Design review of a minibinder against a halobacterial DUF5615 protein

The target is a DUF5615 domain-containing protein from Halobacteria. Its site consists mostly of loops near the C-terminus, with a short stretch of helix, and mixes hydrophobic side chains with charged ones.

Target sequence: MQILADTNVPDEYVSALRGDGHTVVYSRDITQLGPEASDAAITEYAESEGYAILSTDVSDFSERDATVPILVAPQDMSGGDVRAAVARLAALPFDPAETEPIWLTGL

The starting design is a helical minibinder of 91 residues: SRLSRIEDAILKLANAPLSFEDRKRGAKKINKEIREALKDTKKMLEEAKKEGGEEAEKRVKKLERDIMFLKTLEKLFIRYMRKKYGIELPQ

The two are predicted to dock like this:
């Protein structure tokens, strides 16, 4: 899965997801965006490049009508829980972009 | 885990060479399993709310997130079955 991580995403989450073979890039490291890009700019870039968006706070992207998945991993999760939740979602035959932001959980 | 078993059932249904009627029957069974998971999780949430205190509040927040995920899983599964196989499931 291609994942664009918002600035506040813990390094532990990014490291865990990269370890599972995902392409994970911080929005702050994208030339077109930089460290102060708006949520709208992040969303537009993610849509143009085919990235799912990873955030730690549902309010950041909750009012967007995005065409890419928006994944929410609250900061009280472990990197292992985030990795497992994303792996479960990625294994399903669904298009997760067809719904509102998805709370990751360790069910 | 319960979620893992539901996910495995979805993948098995999606990969199997089934007739329309057999696939519809399997999809209804999976939808029922998701709804039962929702019901059980909502019951756990009500019980956690009665306990009170810091640990119970942490458990309430986790259960609320679990409920949100299960609702999303149901929506995605219903849409997938409709779009790919023309199978309508109750919402």
């Amino acid at each position: 899965m291609q994942i664009l991580a918002d600035t506040n995403v813990p390094d532990e989450y990014v490291s865990a997801l990269r370890g599972d073979g995902h392409t994970v890039v911080y929005s702050r490291d994208i030339t077109q965006l930089g460290p102060e890009a708006s949520d709208a700019a992040i969303t537009e870039y993610a849509e143009s490049e085919g990235y799912a968006i990873l955030s730690t706070d549902v309010s950041d992207f909750s009012e967007r009508d995005a065409t890419v998945p928006i994944l929410v991993a609250p900061q009280d999760m472990s990197g292992g829980d985030v990795r497992a939740a994303v792996a479960r979602l990625a294994a399903l035959p669904f298009d997760p972009a067809e719904t509102e932001p998805i709370w990751l959980t360790g069910l | 885990s319960r979620l893992s078993r539901i996910e495995d059932a979805i993948l098995k249904l999606a990969n199997a060479p089934l007739s329309f009627e057999d696939r519809k029957r399997g999809a209804k069974k999976i939808n029922k399993e998701i709804r039962e998971a929702l019901k059980d999780t909502k019951k756990m949430l009500e019980e956690a709310k009665k306990e009170g205190g810091e640990e119970a509040e942490k458990r309430v927040k986790k259960l609320e997130r679990d409920i949100m995920f299960l609702k999303t899983l149901e929506k995605l599964f219903i849409r997938y079955m409709r779009k790919k196989y023309g199978i309508e499931l109750p919402q």

Binder helices 1 and 3 meet the target between Arg88 and Leu107, and helix 3 also reaches the target loop around Asp76. Every structure and change in binding described here is predicted, not measured. Each candidate carries mutations in the binder and is compared with the baseline, the best design up to that point.

The first candidate combines Ile10Thr, Leu76Tyr and Tyr80Ile, which the model says likely diminish binding greatly. In the baseline, Ile10 and Tyr80 lie against target Pro93 and Phe94, and Leu76 against target Phe94 and Thr99. The candidate cannot be placed reliably on the target. Changing size and polarity around Phe94 probably spoils a hydrophobic fit, though no single mutation can be blamed.

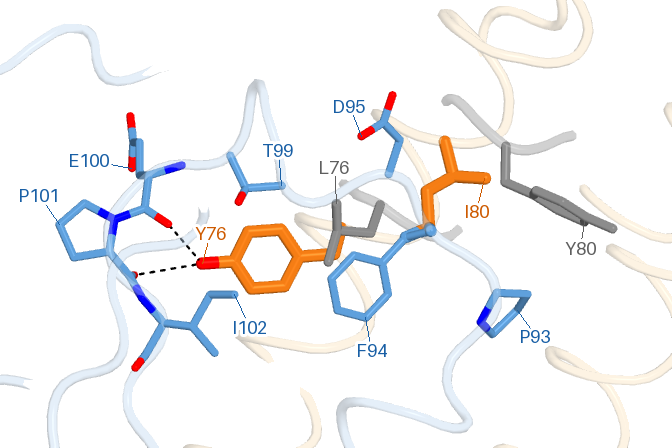
Leu76Tyr and Tyr80Ile near target Pro93, Phe94 and Thr99, with old side chains gray, new ones orange and target residues blue. In every panel, a dashed line is a polar contact in that particular model; only those that persist from model to model count as bonds in the text.

With Leu11Asp, Leu76Gln and Lys83Arg in place, the binder plausibly binds far worse. In the baseline, Leu11 grazes target residues Ala91 to Pro93, Leu76 covers target Phe94, and Lys83 forms a salt bridge with target Glu98. No dependable complex emerges. Arginine preserves the positive charge, so the two leucines turned polar are the likelier cause.

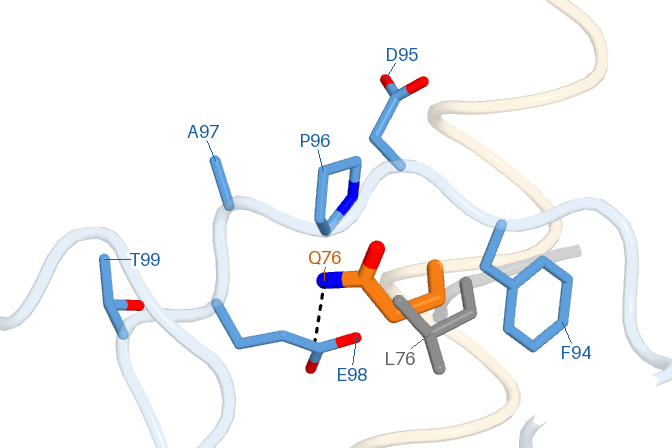
Leu76Gln beside target Phe94, Glu98 and Thr99.

Under Lys61Arg, interaction with the target is expected to be essentially unaffected. Neither side chain makes a lasting target contact from this helix 3 position, and the charge is conserved. The starting design remains the baseline.

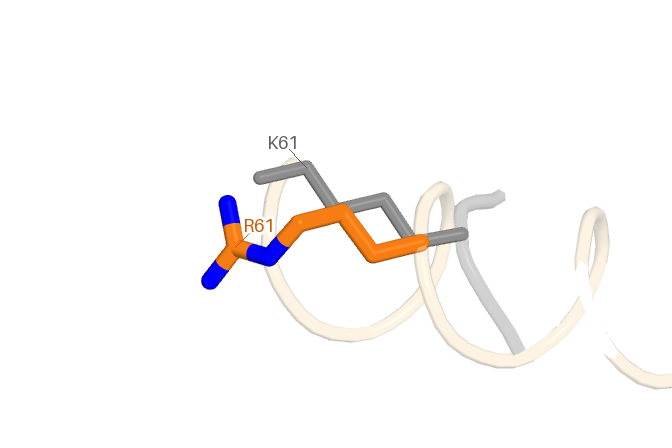
Lys61Arg, with no target residue near enough to be drawn.

From what the model says, Thr72Asn likely has little effect on binding. Threonine here on helix 3 rests against target Ile102. Asparagine keeps that contact and adds a hydrogen bond to target Thr99, which may only repay the cost of taking the amide out of water. The mutation is not adopted here.

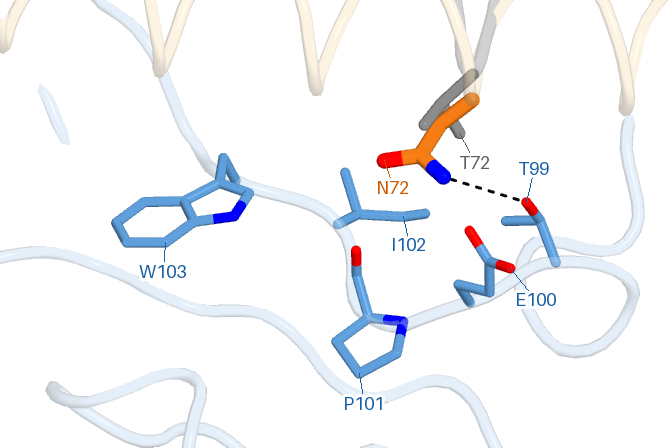
Thr72Asn beside target Thr99 and Ile102.

With Phe69Tyr in place, the binder plausibly binds far better. Both rings lie against target Ile102 and Thr105, so the local contacts do not explain the gain. Elsewhere, binder Ser4 now meets target Leu107, binder Lys62 hydrogen-bonds to the backbone of target Gly106, and binder Arg65 reaches target Met77, while binder Asp66 loses touch with Leu107. The added hydroxyl may shift how the helices settle against the target's C-terminus. This candidate becomes the baseline.

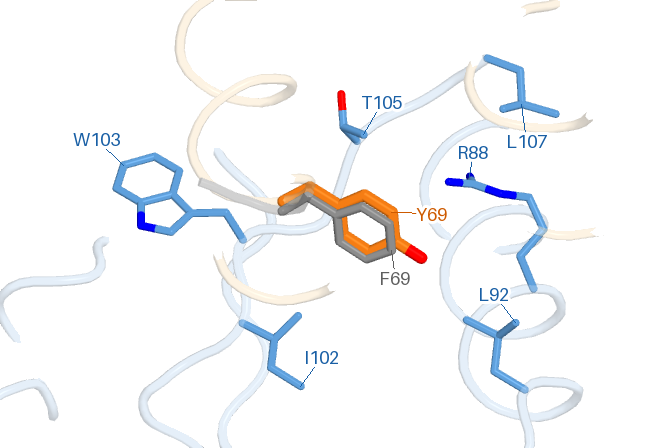
Phe69Tyr among target Arg88, Ile102, Thr105 and Leu107.

Under Arg65Asn, interaction is predicted to be strongly disfavoured. Binder Arg65 runs along target Pro74 and Met77 and forms a salt bridge with target Asp76. The shorter, neutral asparagine retains only Pro74, suggesting that reach and positive charge matter here.

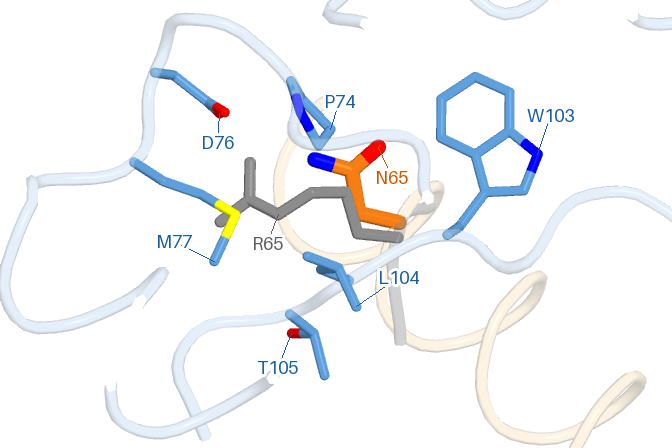
Arg65Asn near target Pro74, Asp76 and Met77.

According to the model, Leu38Ile, Arg65Phe and Thr72Asn together likely weaken binding a great deal. Binder position 38, on helix 2, has no stable target contact either way. Phe65 touches target Val58, Val72, Ala73, Pro74 and Trp103 but cannot pair with Asp76, and Asn72 trades its contact with target Ile102 for a hydrogen bond to the backbone of Pro101. Binder Ser4 loses its contact and Lys62 its hydrogen bond. Broader hydrophobic contact seems a poor substitute for the salt bridge, although Arg65Phe is not tested alone.

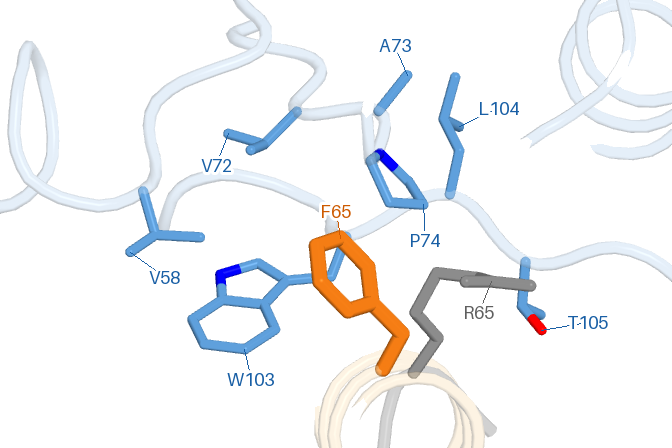
Arg65Phe among target Val58, Val72, Pro74 and Trp103.

Carrying Ile10Val, Leu11Arg and Asp66Ser, the binder plausibly binds much less well. Val10 keeps target Pro93 and Phe94 and adds Leu92, while position 11 moves from target Leu92 to Ala91. Ser66 loses the aspartate's hydrogen bond to target Thr105, and the contacts gained with Phe69Tyr disappear. Either the missing bond or a charge beside the hydrophobic patch could be responsible.

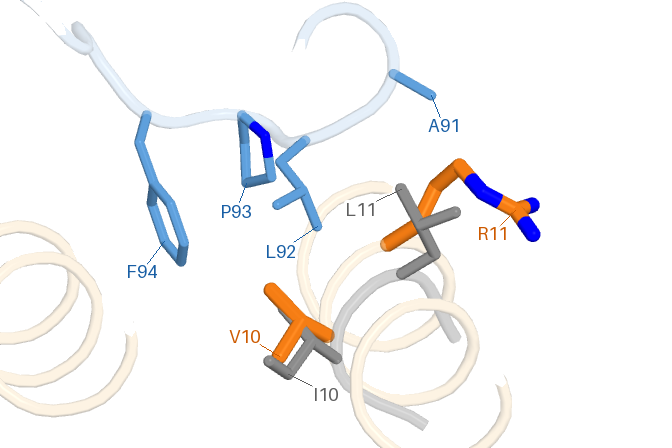
Ile10Val and Leu11Arg beside target Ala91, Leu92, Pro93 and Phe94.

Under Arg65Asn, Tyr69Phe and Arg79Pro, the computed interaction is heavily disfavoured. The binder sits differently: position 65 leaves the target's Asp76 loop for Gly106, and position 69 leaves target Ile102 and Thr105 for Arg88 and Leu107. Pro79 loses the arginine's hydrogen bond to the backbone of target Glu98 and may distort helix 3. Its share is unclear, since the other two mutations each look costly alone.

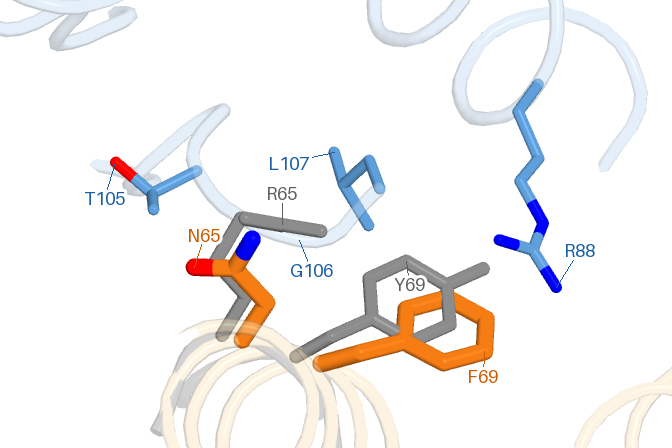
Arg65Asn and Tyr69Phe near target Arg88, Gly106 and Leu107, with the old binder laid onto the new pose.

The model indicates that Ser4Leu likely leaves binding about the same. Both side chains touch target Leu107 from helix 1. Leucine is the more natural hydrophobic partner, but binder Tyr69 loses contact with target Ile102, perhaps offsetting any benefit. The baseline stands.

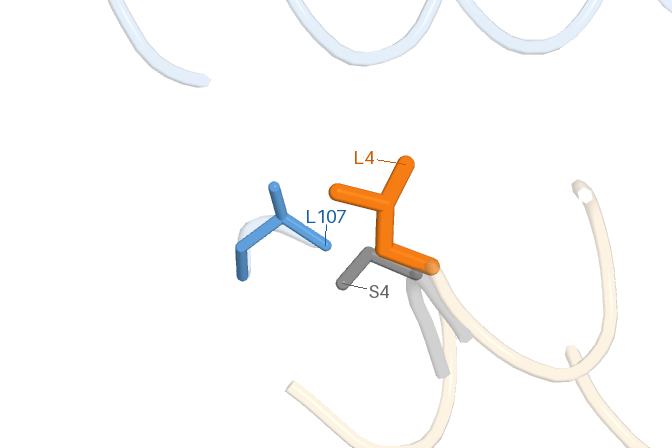
Ser4Leu beside target Leu107.

With Leu11Asp alone, the binder plausibly binds far worse. The baseline leucine leans on target Leu92, whereas the aspartate candidate has no trustworthy placement. A carboxylate is probably costly to bury against this nonpolar surface, and it may be enough to explain the second candidate's result.

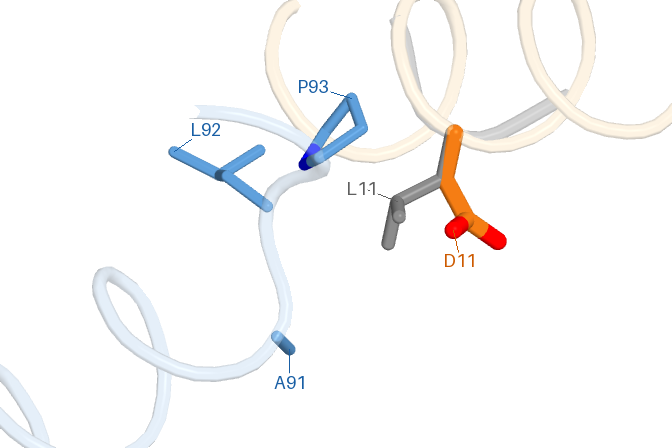
Leu11Asp laid onto the earlier design's pose, near target Ala91, Leu92 and Pro93.

Under Leu3Ile, the modelled interaction is largely unaffected. Either isomer contacts target Leu107, so this end of helix 1 appears to tolerate a change in branching. The mutation is not kept.

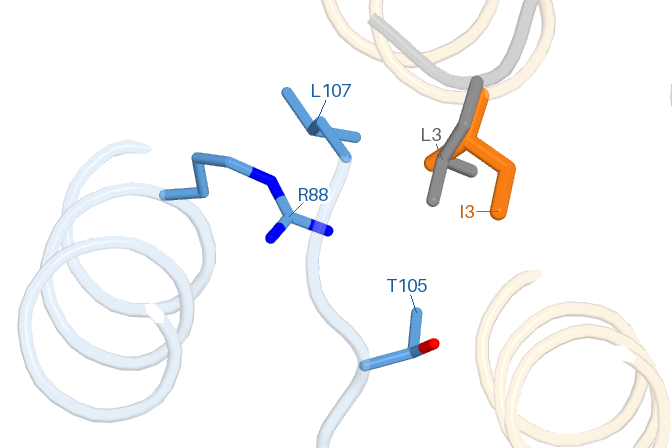
Leu3Ile near target Arg88, Thr105 and Leu107.

From what the model says, Leu76Asn likely diminishes binding sharply. Asparagine still touches target Phe94 and Thr99 and adds a hydrogen bond to the backbone of target Glu100, whose salt bridge passes from binder Lys75 to Arg79. The new bond apparently cannot replace leucine's nonpolar surface against the aromatic ring.

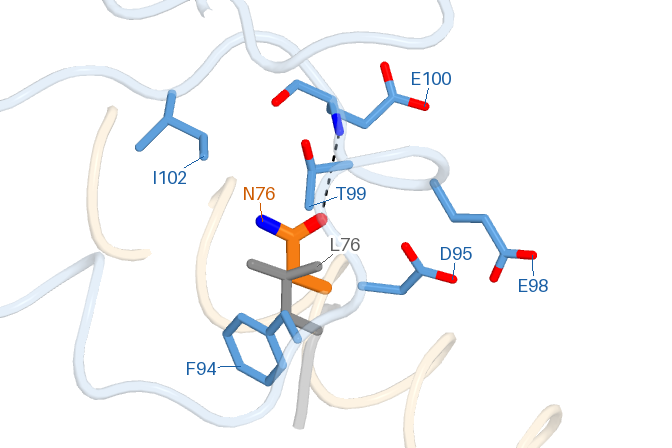
Leu76Asn beside target Phe94, Thr99 and Glu100.

With Leu11Asp, Lys62Leu and Tyr69Phe in place, the binder plausibly binds much more weakly. The baseline residues contact target Leu92, the Gly106 backbone, and Ile102 with Thr105, respectively. The candidate's arrangement is too uncertain to read. Leu11Asp and the return to phenylalanine are each unfavourable alone, so little can be concluded about Lys62Leu.

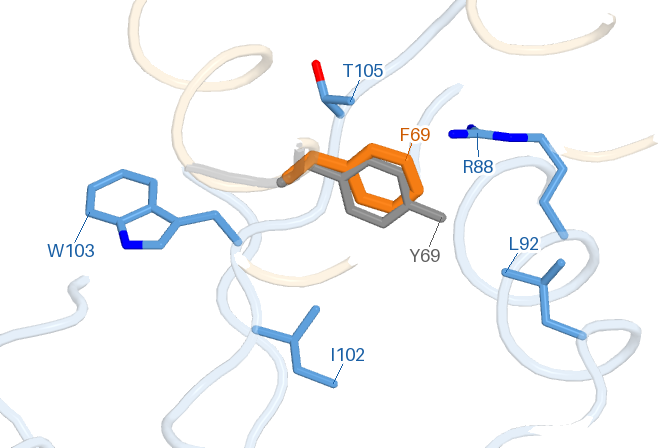
Tyr69Phe laid onto the earlier design's pose, near target Ile102 and Thr105.

Under Arg65Gly, Tyr69Met and Arg79Asp, interaction is expected to be strongly disfavoured. These remove the salt bridge to target Asp76, the ring against target Ile102 and Thr105, and the hydrogen-bond donor to target Glu98. The model settles on no convincing complex. Glycine may also loosen helix 3, and aspartate may repel the nearby target glutamates.

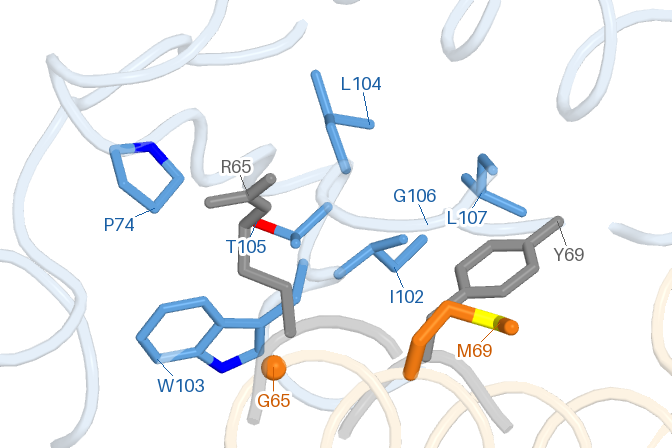
Tyr69Met and Arg65Gly near target Pro74, Ile102, Trp103 and Thr105.

By the model's account, Ser4Leu, Lys50Arg and Thr72Asn together likely enhance binding. Leu4 keeps the contact with target Leu107 as binder Leu3 gives it up, and position 50 on helix 2 has no lasting target contact before or after. Asn72 still touches target Ile102 and now hydrogen-bonds to the backbone of Pro101 and Trp103. An amide can both donate and accept, which suits exposed backbone. However, Ser4Leu and Thr72Asn each changed little alone, the latter before Tyr69 was present, and Lys50Arg is never isolated, so the credit belongs to the combination. All three are kept.

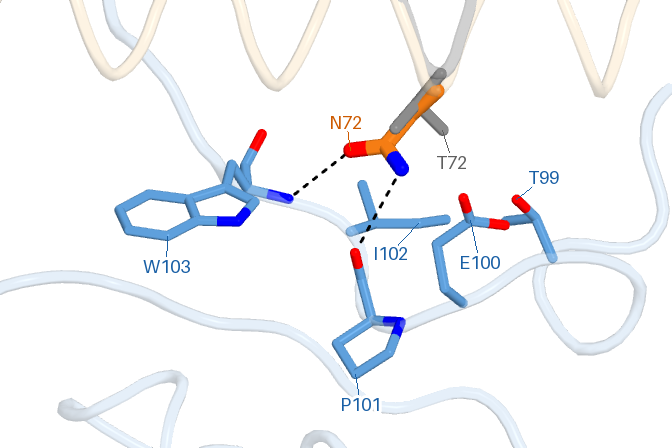
Thr72Asn beside target Pro101, Ile102 and Trp103.

This candidate is the best overall. It carries Ser4Leu, Lys50Arg, Phe69Tyr and Thr72Asn, has a confidently modelled interface, and is predicted to bind far better than the starting design.

Final sequence: SRLLRIEDAILKLANAPLSFEDRKRGAKKINKEIREALKDTKKMLEEAKREGGEEAEKRVKKLERDIMYLKNLEKLFIRYMRKKYGIELPQ

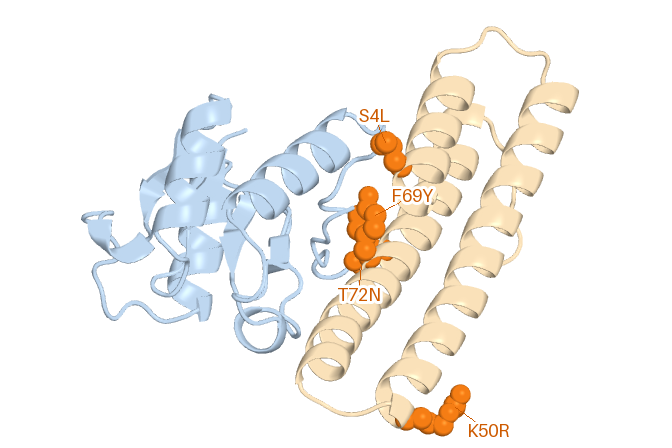
The final complex, with the target pale blue, the binder pale orange and side chains that differ from the start as orange spheres.

The predictions favour a binder that covers target Leu92, Pro93 and Phe94 with nonpolar side chains. Binder Leu11 and Leu76 have the most direct support, with Ile10, Ala14, Leu73, Phe77 and Tyr80 completing the patch. Along helix 3, they favour tyrosine at 69, the clearest single gain, and arginine at 65 to pair with target Asp76. Binder Asn72, bonded to the target backbone, is favoured as part of the final combination.

The final model also pairs binder Lys75 and Lys83 with target Glu100 and Glu98, and has hydrogen bonds from binder Lys62, Asp66 and Arg79, though none of these is tested alone. Binder positions 3, 4 and 61 tolerate the mutations tried. The predictions argue against a charge at 11, a polar residue at 76, and the loss of Arg65 or Tyr69, even where a replacement makes new contacts.